The target is an acyl carrier protein from Bacillales: MVIQSNMSPKAIIDVWEITIPIFAKFNVPITDKALESNVDSEILLGLLAELNTAVGSSSVTCIEGG

The starting design is a minibinder of 81 residues: PSEAEWTAGLSRMYRRWYDAGVAEAGWKVLPALVTETDASSSRAETVRVFERALRERVSSPEARRKLREYFERFLRELFDN

Predicted starting complex, target first:
């Protein structure tokens, strides 16, 4: 997965601003603190799945790392 | 506009709100646009959703003015240009 739980929303939106509406949908404020530190583990997996889907969809022609 | 252009437009608008110092107020309004509108929405419908959320969730006249300024730019970028 390209987006990981040790990243902050601030760092994520600086790279992939298309993720901003996803954070809005999950009511996750844009902070500089890691997702795993501030987001309940119950919703974290779903949030990460949506974030990674969005960047994969927006990066159809991009080179994927292994 | 495409859904991708719509999403990018919402993202640019929020980034502008953030840079203008009204990120907290914008975060109260943005979810309404994300959940209640999409690229198929008319300009008028999008305006109605934004203005309702603004009226209900943001009381500061200064914050409202700044949010509206960049929202109007979002509309021009997606509907007029």
């Amino acid at each position: 997965m390209v987006i990981q739980s040790n990243m902050s929303p601030k760092a994520i939106i600086d790279v992939w601003e298309i993720t901003i509406p996803i954070f809005a949908k999950f009511n996750v404020p844009i902070t500089d603190k890691a997702l795993e530190s501030n987001v309940d583990s119950e919703i974290l997996l779903g949030l990460l799945a949506e974030l990674n889907t969005a960047v994969g969809s927006s990066s159809v022609t991009c080179i994927e790392g292994g | 506009p495409s859904e991708a252009e719509w999403t990018a437009g919402l993202s640019r608008m929020y980034r502008r709100w953030y840079d203008a110092g009204v990120a907290e107020a914008g975060w109260k309004v943005l979810p309404a646009l994300v959940t209640e509108t999409d690229a198929s929405s008319s300009r008028a419908e999008t305006v109605r959703v934004f203005e309702r959320a603004l009226r209900e969730r943001v009381s500061s006249p200064e914050a409202r003015r700044k949010l509206r300024e960049y929202f109007e730019r979002f509309l021009r970028e997606l509907f007029d240009n």

The site is a largely helical stretch of the target running from K10 to I30. It has a charged end (K10, D14 and E17) and a nonpolar middle (I18, I20, P21, F23 and A24), followed by K25, F26 and a loop from N27 to I30. All structures and effects on binding described here are computed, and none is measured.

The binder meets this site with two helices. On helix 1, T7 rests against target I18 and P21, S11 against E17 and I20, Y14 against I20, and Y18 against K10. Binder R15 forms salt bridges with target D14 and E17 and a hydrogen bond to the backbone of I13. On helix 2, W27 lies across target F23, A24, V28, P29 and I30, while L30 touches A24 and V34 touches P21 and A24.

The first variant, S11A + P31V, is a far better predicted binder than the starting design. Binder S11 donates a hydrogen bond to the backbone of target E17; alanine gives this up and sits against E17 and P21. Binder P31 only grazes target A24, whereas valine packs against it. Both new side chains suit a nonpolar surface, and replacing serine and proline may also steady the helices, though their contributions cannot be separated. This variant becomes the incumbent, the design on which further mutations are made.

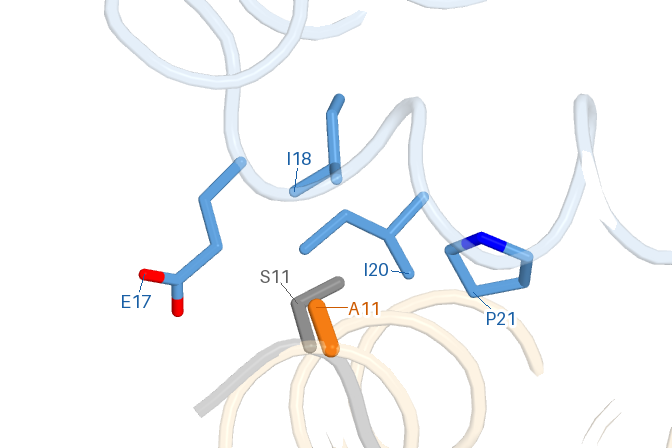
S11A beside target E17, I18, I20 and P21, with the old side chain in gray, the new one in orange and target residues in blue. The close-ups each come from a single predicted structure, whose polar contacts are dashed; the text counts only contacts that most of the models share.

Y14V + V31L scores far below the incumbent. Binder Y14 lies against target I20 and V31 against A24, but the variant has no reliably predicted complex for comparison. Valine may cover too little of the surface at position 14, or leucine may be too long at position 31. Neither mutation is kept.

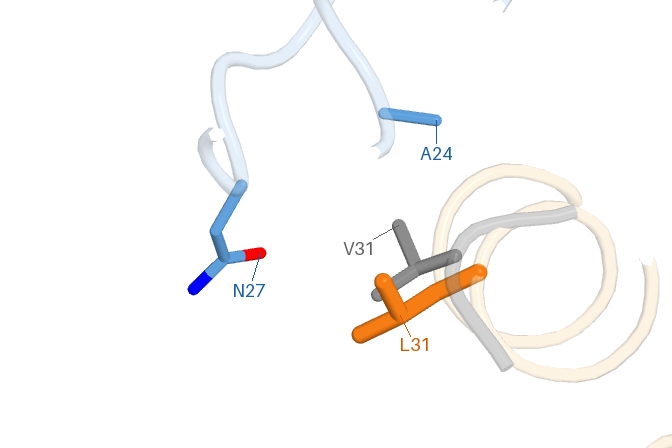
V31L, with target A24 and N27.

A11H + Y14W is predicted to impair binding. Binder H11 reaches target I13, D14, E17 and I20, hydrogen bonding to E17 and the backbone of I13, while W14 trades target I20 for I13 and I30. Elsewhere, binder T7 shifts from target P21 to E17, L30 loses target A24, and V34 loses target K25. The larger side chains seem to gain local contacts at the cost of the fit across both helices, and the incumbent stands.

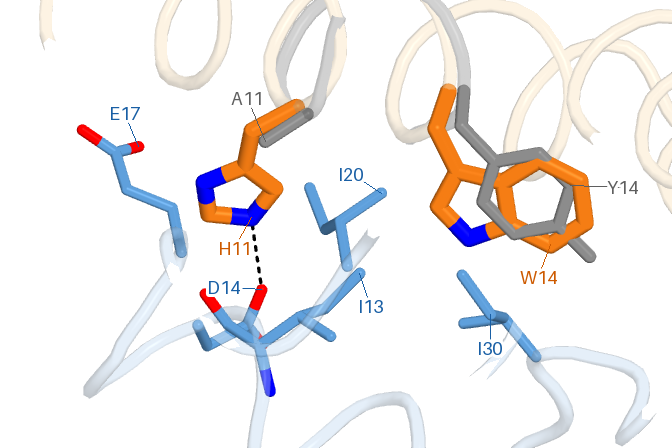
A11H + Y14W near target I13, D14, E17, I20 and I30, with the old binder laid onto the new pose.

L30F + T35R is predicted to improve binding. Where binder L30 touches only target A24, phenylalanine spans I20, P21 and A24. Binder T35 has no consistent partner, but arginine is long enough to hydrogen bond to the backbone of target K25. In addition, binder Y14 picks up target I30, and W27 both touches and hydrogen bonds to target N27. Fuller coverage of the nonpolar middle and a polar contact at its edge could each help. Both mutations enter the incumbent.

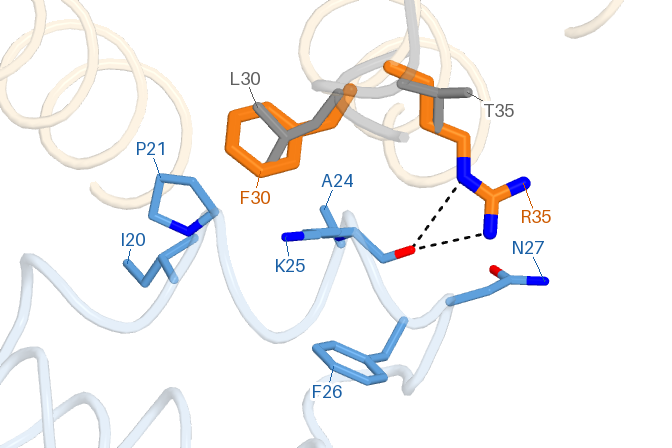
L30F + T35R, facing target I20, P21, A24, K25, F26 and N27.

With R15W + W27Y, the design is a much poorer predicted binder. In the incumbent, binder R15 pairs with target D14, and W27 covers target F23, A24 and the loop. The variant removes that positive charge and shrinks the aromatic surface, and it cannot be placed on the target with confidence. Either loss could be responsible, and both mutations are dropped.

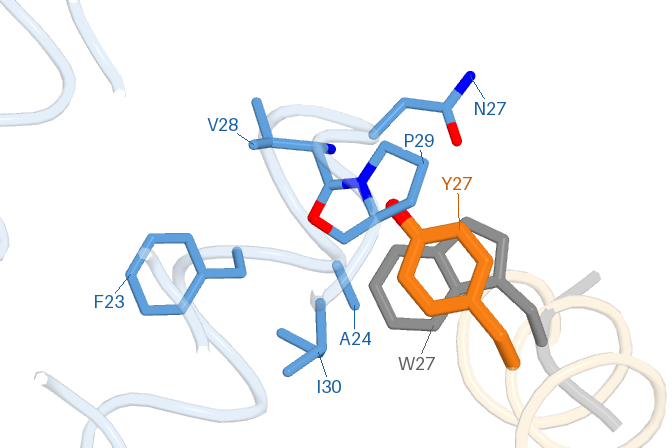
W27Y laid onto the earlier design's pose, with target F23, A24, N27, V28, P29 and I30.

L10G + A11T is predicted to diminish binding sharply. Binder L10 makes only glancing contact with target P21, and glycine has no stable contact. Binder T11 retains target E17 and I20 but loses P21. The contact of binder Y14 with target I30 also disappears, as do the R15 salt bridge to target D14 and the W27 hydrogen bond to target N27. Glycine and threonine both favor helices less than the residues they replace, so a loosened helix 1 is a plausible cause. The incumbent is unchanged.

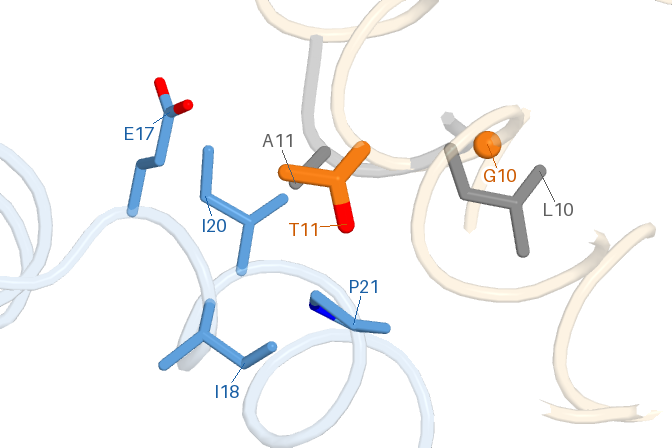
L10G + A11T, with target E17, I18, I20 and P21.

A11K + R35K scores far below the incumbent and is discarded. Binder A11 fits against target E17, I20 and P21, and R35 reaches the backbone of target K25; with the two lysines, no dependable binding mode emerges. Although target E17 offers an opposite charge, there may be too little room for lysine at position 11. The shorter reach at position 35 could also matter.

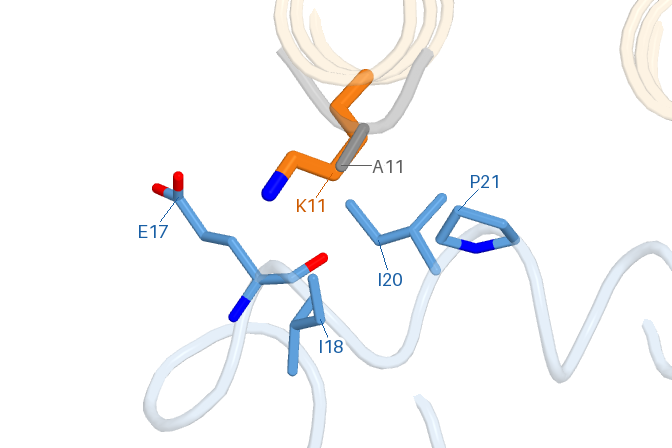
A11K beside target E17, I18, I20 and P21.

F30L + P61E makes a far poorer predicted binder. Back as leucine, binder position 30 keeps target A24 but loses I20 and P21. The contacts of binder Y14 with target I30 and of W27 with target N27 vanish too, although R35 is still present. This suggests that phenylalanine helps seat the wider interface. Binder position 61, on helix 4, has no regular target contact as either residue, but an effect on the fold cannot be excluded. F30 and P61 stay.

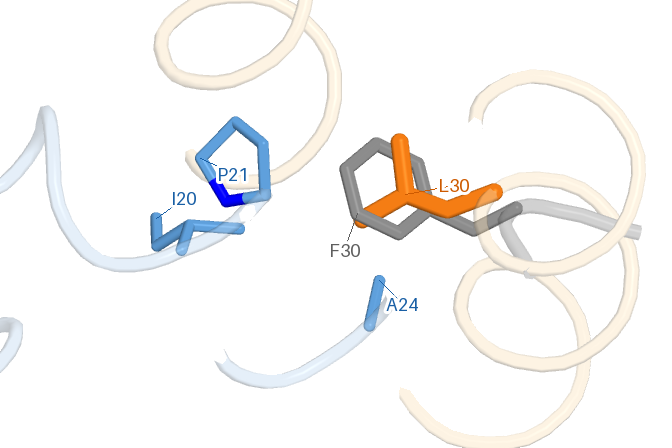
F30L opposite target I20, P21 and A24.

W27Q + R35T is predicted to impair binding severely. The mutations remove the binder's large ring from the target loop and shorten the side chain that reaches target K25, leaving the modelled placement uncertain. Glutamine can form hydrogen bonds but lacks tryptophan's broad nonpolar face. Since earlier designs dock with T35, the loss of W27 is the likelier cause. The variant is set aside.

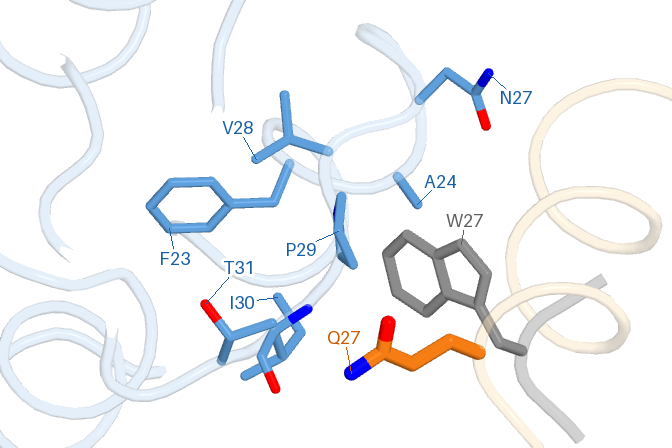
W27Q, with target F23, A24, N27, V28, P29, I30 and T31.

Y14V + R35W scores far below the incumbent. Binder V14 still touches target I20 but no longer reaches I30. Binder W35 lies against target K25 and hydrogen bonds to the backbone of A24 and K25, and W27 gains target I20. Against this, binder A11 loses target I20, R15 loses its salt bridge to D14, and W27 its hydrogen bond to N27. The new contacts apparently do not offset a weaker hold by helix 1, and neither mutation is retained.

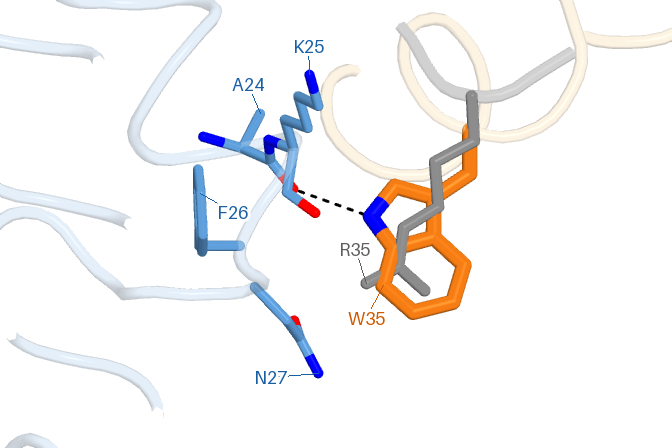
R35W near target A24, K25, F26 and N27.

F30I + V34W is predicted to diminish binding greatly. Binder F30 and V34 share target P21 and A24, with F30 extending to I20 and V34 to K25. Moving the aromatic bulk one helical turn along yields no trustworthy complex. Isoleucine may underfill the space at position 30, while tryptophan may crowd position 34. The incumbent remains.

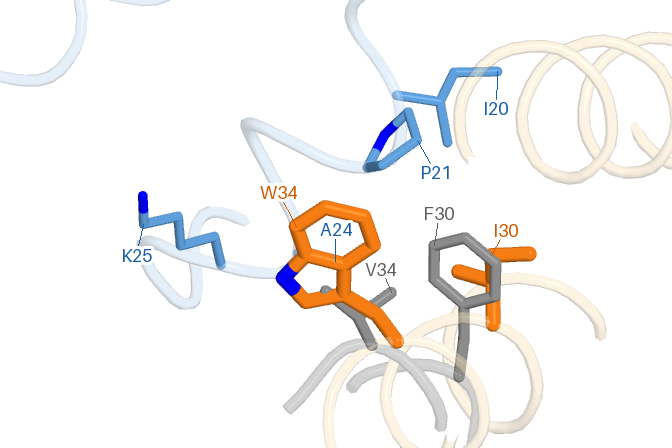
F30I + V34W, with target I20, P21, A24 and K25.

A23G + L67I is predicted to boost binding. Neither binder position, 23 on helix 2 or 67 on helix 4, contacts the target consistently before or after. Binder A11 loses target I20, and R15 comes close to the like charge of target K10, so the contacts do not explain the gain. A small adjustment within the binder's fold is possible. Both mutations are carried forward in the new incumbent.

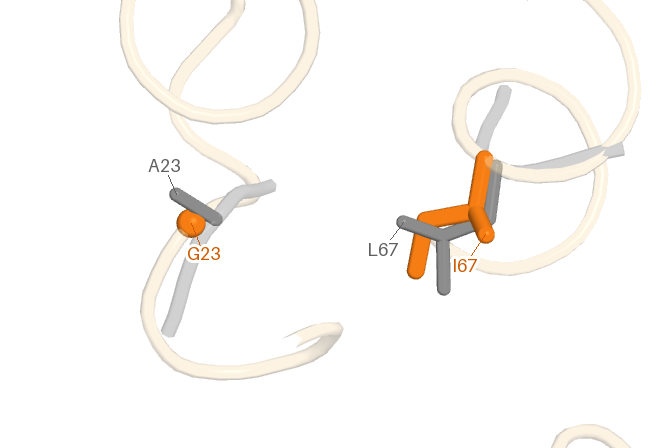
A23G + L67I, with no target residue close enough to be drawn.

R15H + W27E is a much poorer predicted binder than this incumbent. Binder R15 pairs with target D14 and leans on E17, while W27 covers the target loop. Histidine is shorter than arginine and mostly neutral, and glutamate would bring a charge to a largely nonpolar patch. Either could explain why the variant has no convincing docked structure, and it is not kept.

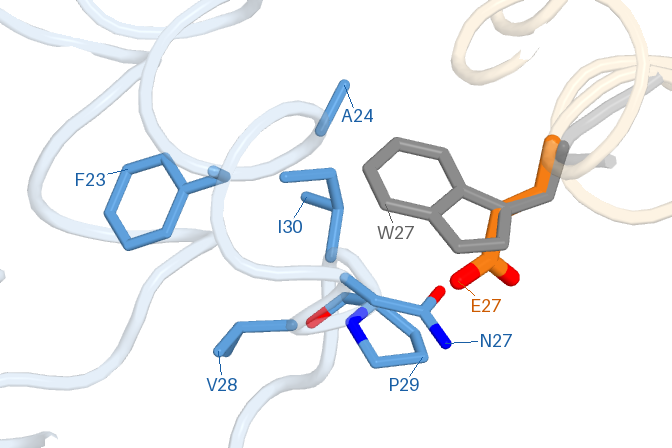
W27E laid onto the earlier design's pose, with target F23, A24, N27, V28, P29 and I30.

A11M + Y14V scores far below the incumbent and is dropped. Binder A11 sits against target E17 and P21, and Y14 bridges target I20 and I30; the new contacts cannot be assigned with confidence. Every larger replacement for A11, and every use of Y14V, has accompanied a poorer prediction. That suggests a small residue belongs at position 11 and a ring at 14, although these mutations always come paired with another.

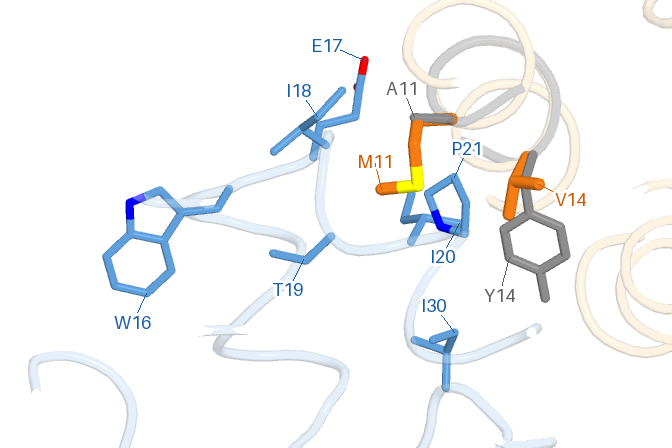
A11M + Y14V laid onto the earlier design's pose, with target W16, E17, I18, T19, I20, P21 and I30.

L10I + V34M is predicted to impair binding. Binder I10 skims target P21 as leucine does, and M34 keeps valine's contacts with target P21 and A24. Binder R12 gains a salt bridge to target E17, and R15 leaves target K10 and hydrogen bonds to the backbone of I13, but W27 loses target N27. The longer methionine may nudge helix 2 away from the loop, though these mixed changes offer no clear explanation. The incumbent holds.

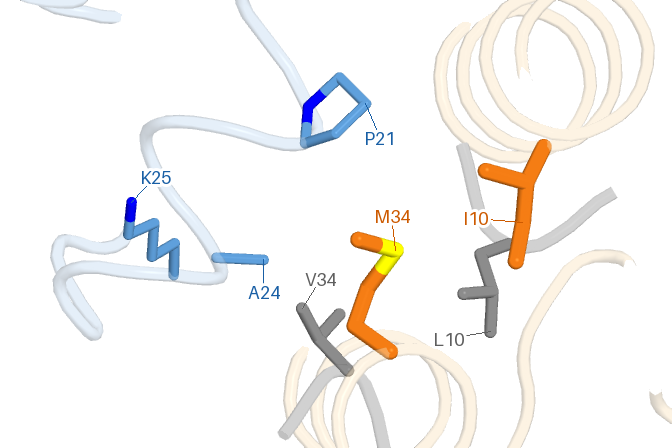
L10I + V34M, with target P21, A24 and K25.

L10V + Y18E gives a far poorer predicted binder. Binder L10 only brushes target P21, whereas Y18 rests on target K10 and I30, and the variant has no well-defined position on the target. Glutamate could in principle pair with target K10, but it probably cannot replace the ring against I30. Valine may also weaken helix 1. Neither mutation is adopted.

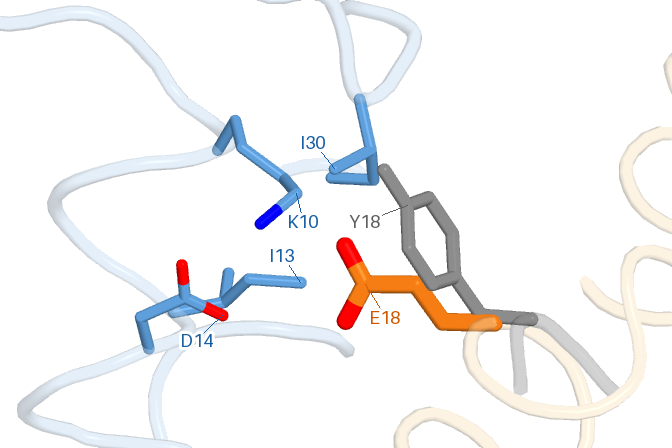
Y18E laid onto the earlier design's pose, with target K10, I13, D14 and I30.

The best design overall carries S11A + A23G + L30F + P31V + T35R + L67I. It is a far better predicted binder than the starting design, and its interface is modelled with confidence. Its sequence is: PSEAEWTAGLARMYRRWYDAGVGEAGWKVFVALVRETDASSSRAETVRVFERALRERVSSPEARRKIREYFERFLRELFDN

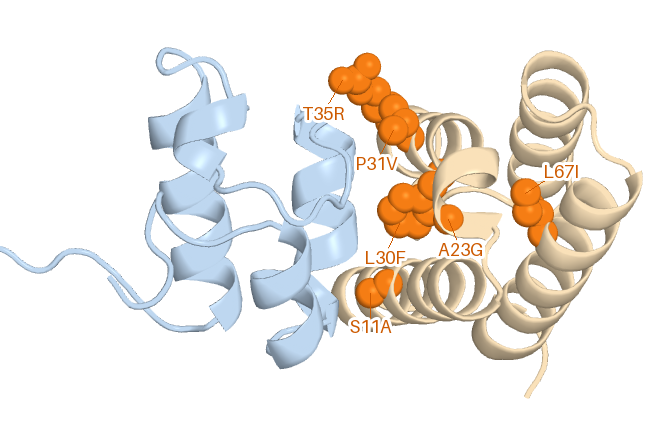
The final complex, with the target in pale blue, the binder in pale orange and side chains that differ from the start as orange spheres.

Against this target, the predictions favor close nonpolar packing over I20, P21 and A24, supplied by a small residue at binder position 11, phenylalanine at 30 and compact valines at 31 and 34, with T7 alongside. They favor aromatic cover for the target loop, with binder W27 spread across it and Y14 and Y18 meeting target I30. At the edges, they favor arginine at binder position 15, facing target D14, and at 35, reaching the backbone of target K25. Binder G23 and I67 are favored together, for no evident interface reason.

The predictions disfavor added bulk at binder positions 11, 31 and 34, smaller or charged replacements for the aromatic residues, loss of the charge at 15, and weaker helix formers at 10. Because the mutations come in pairs, each of these preferences is an inference about its position.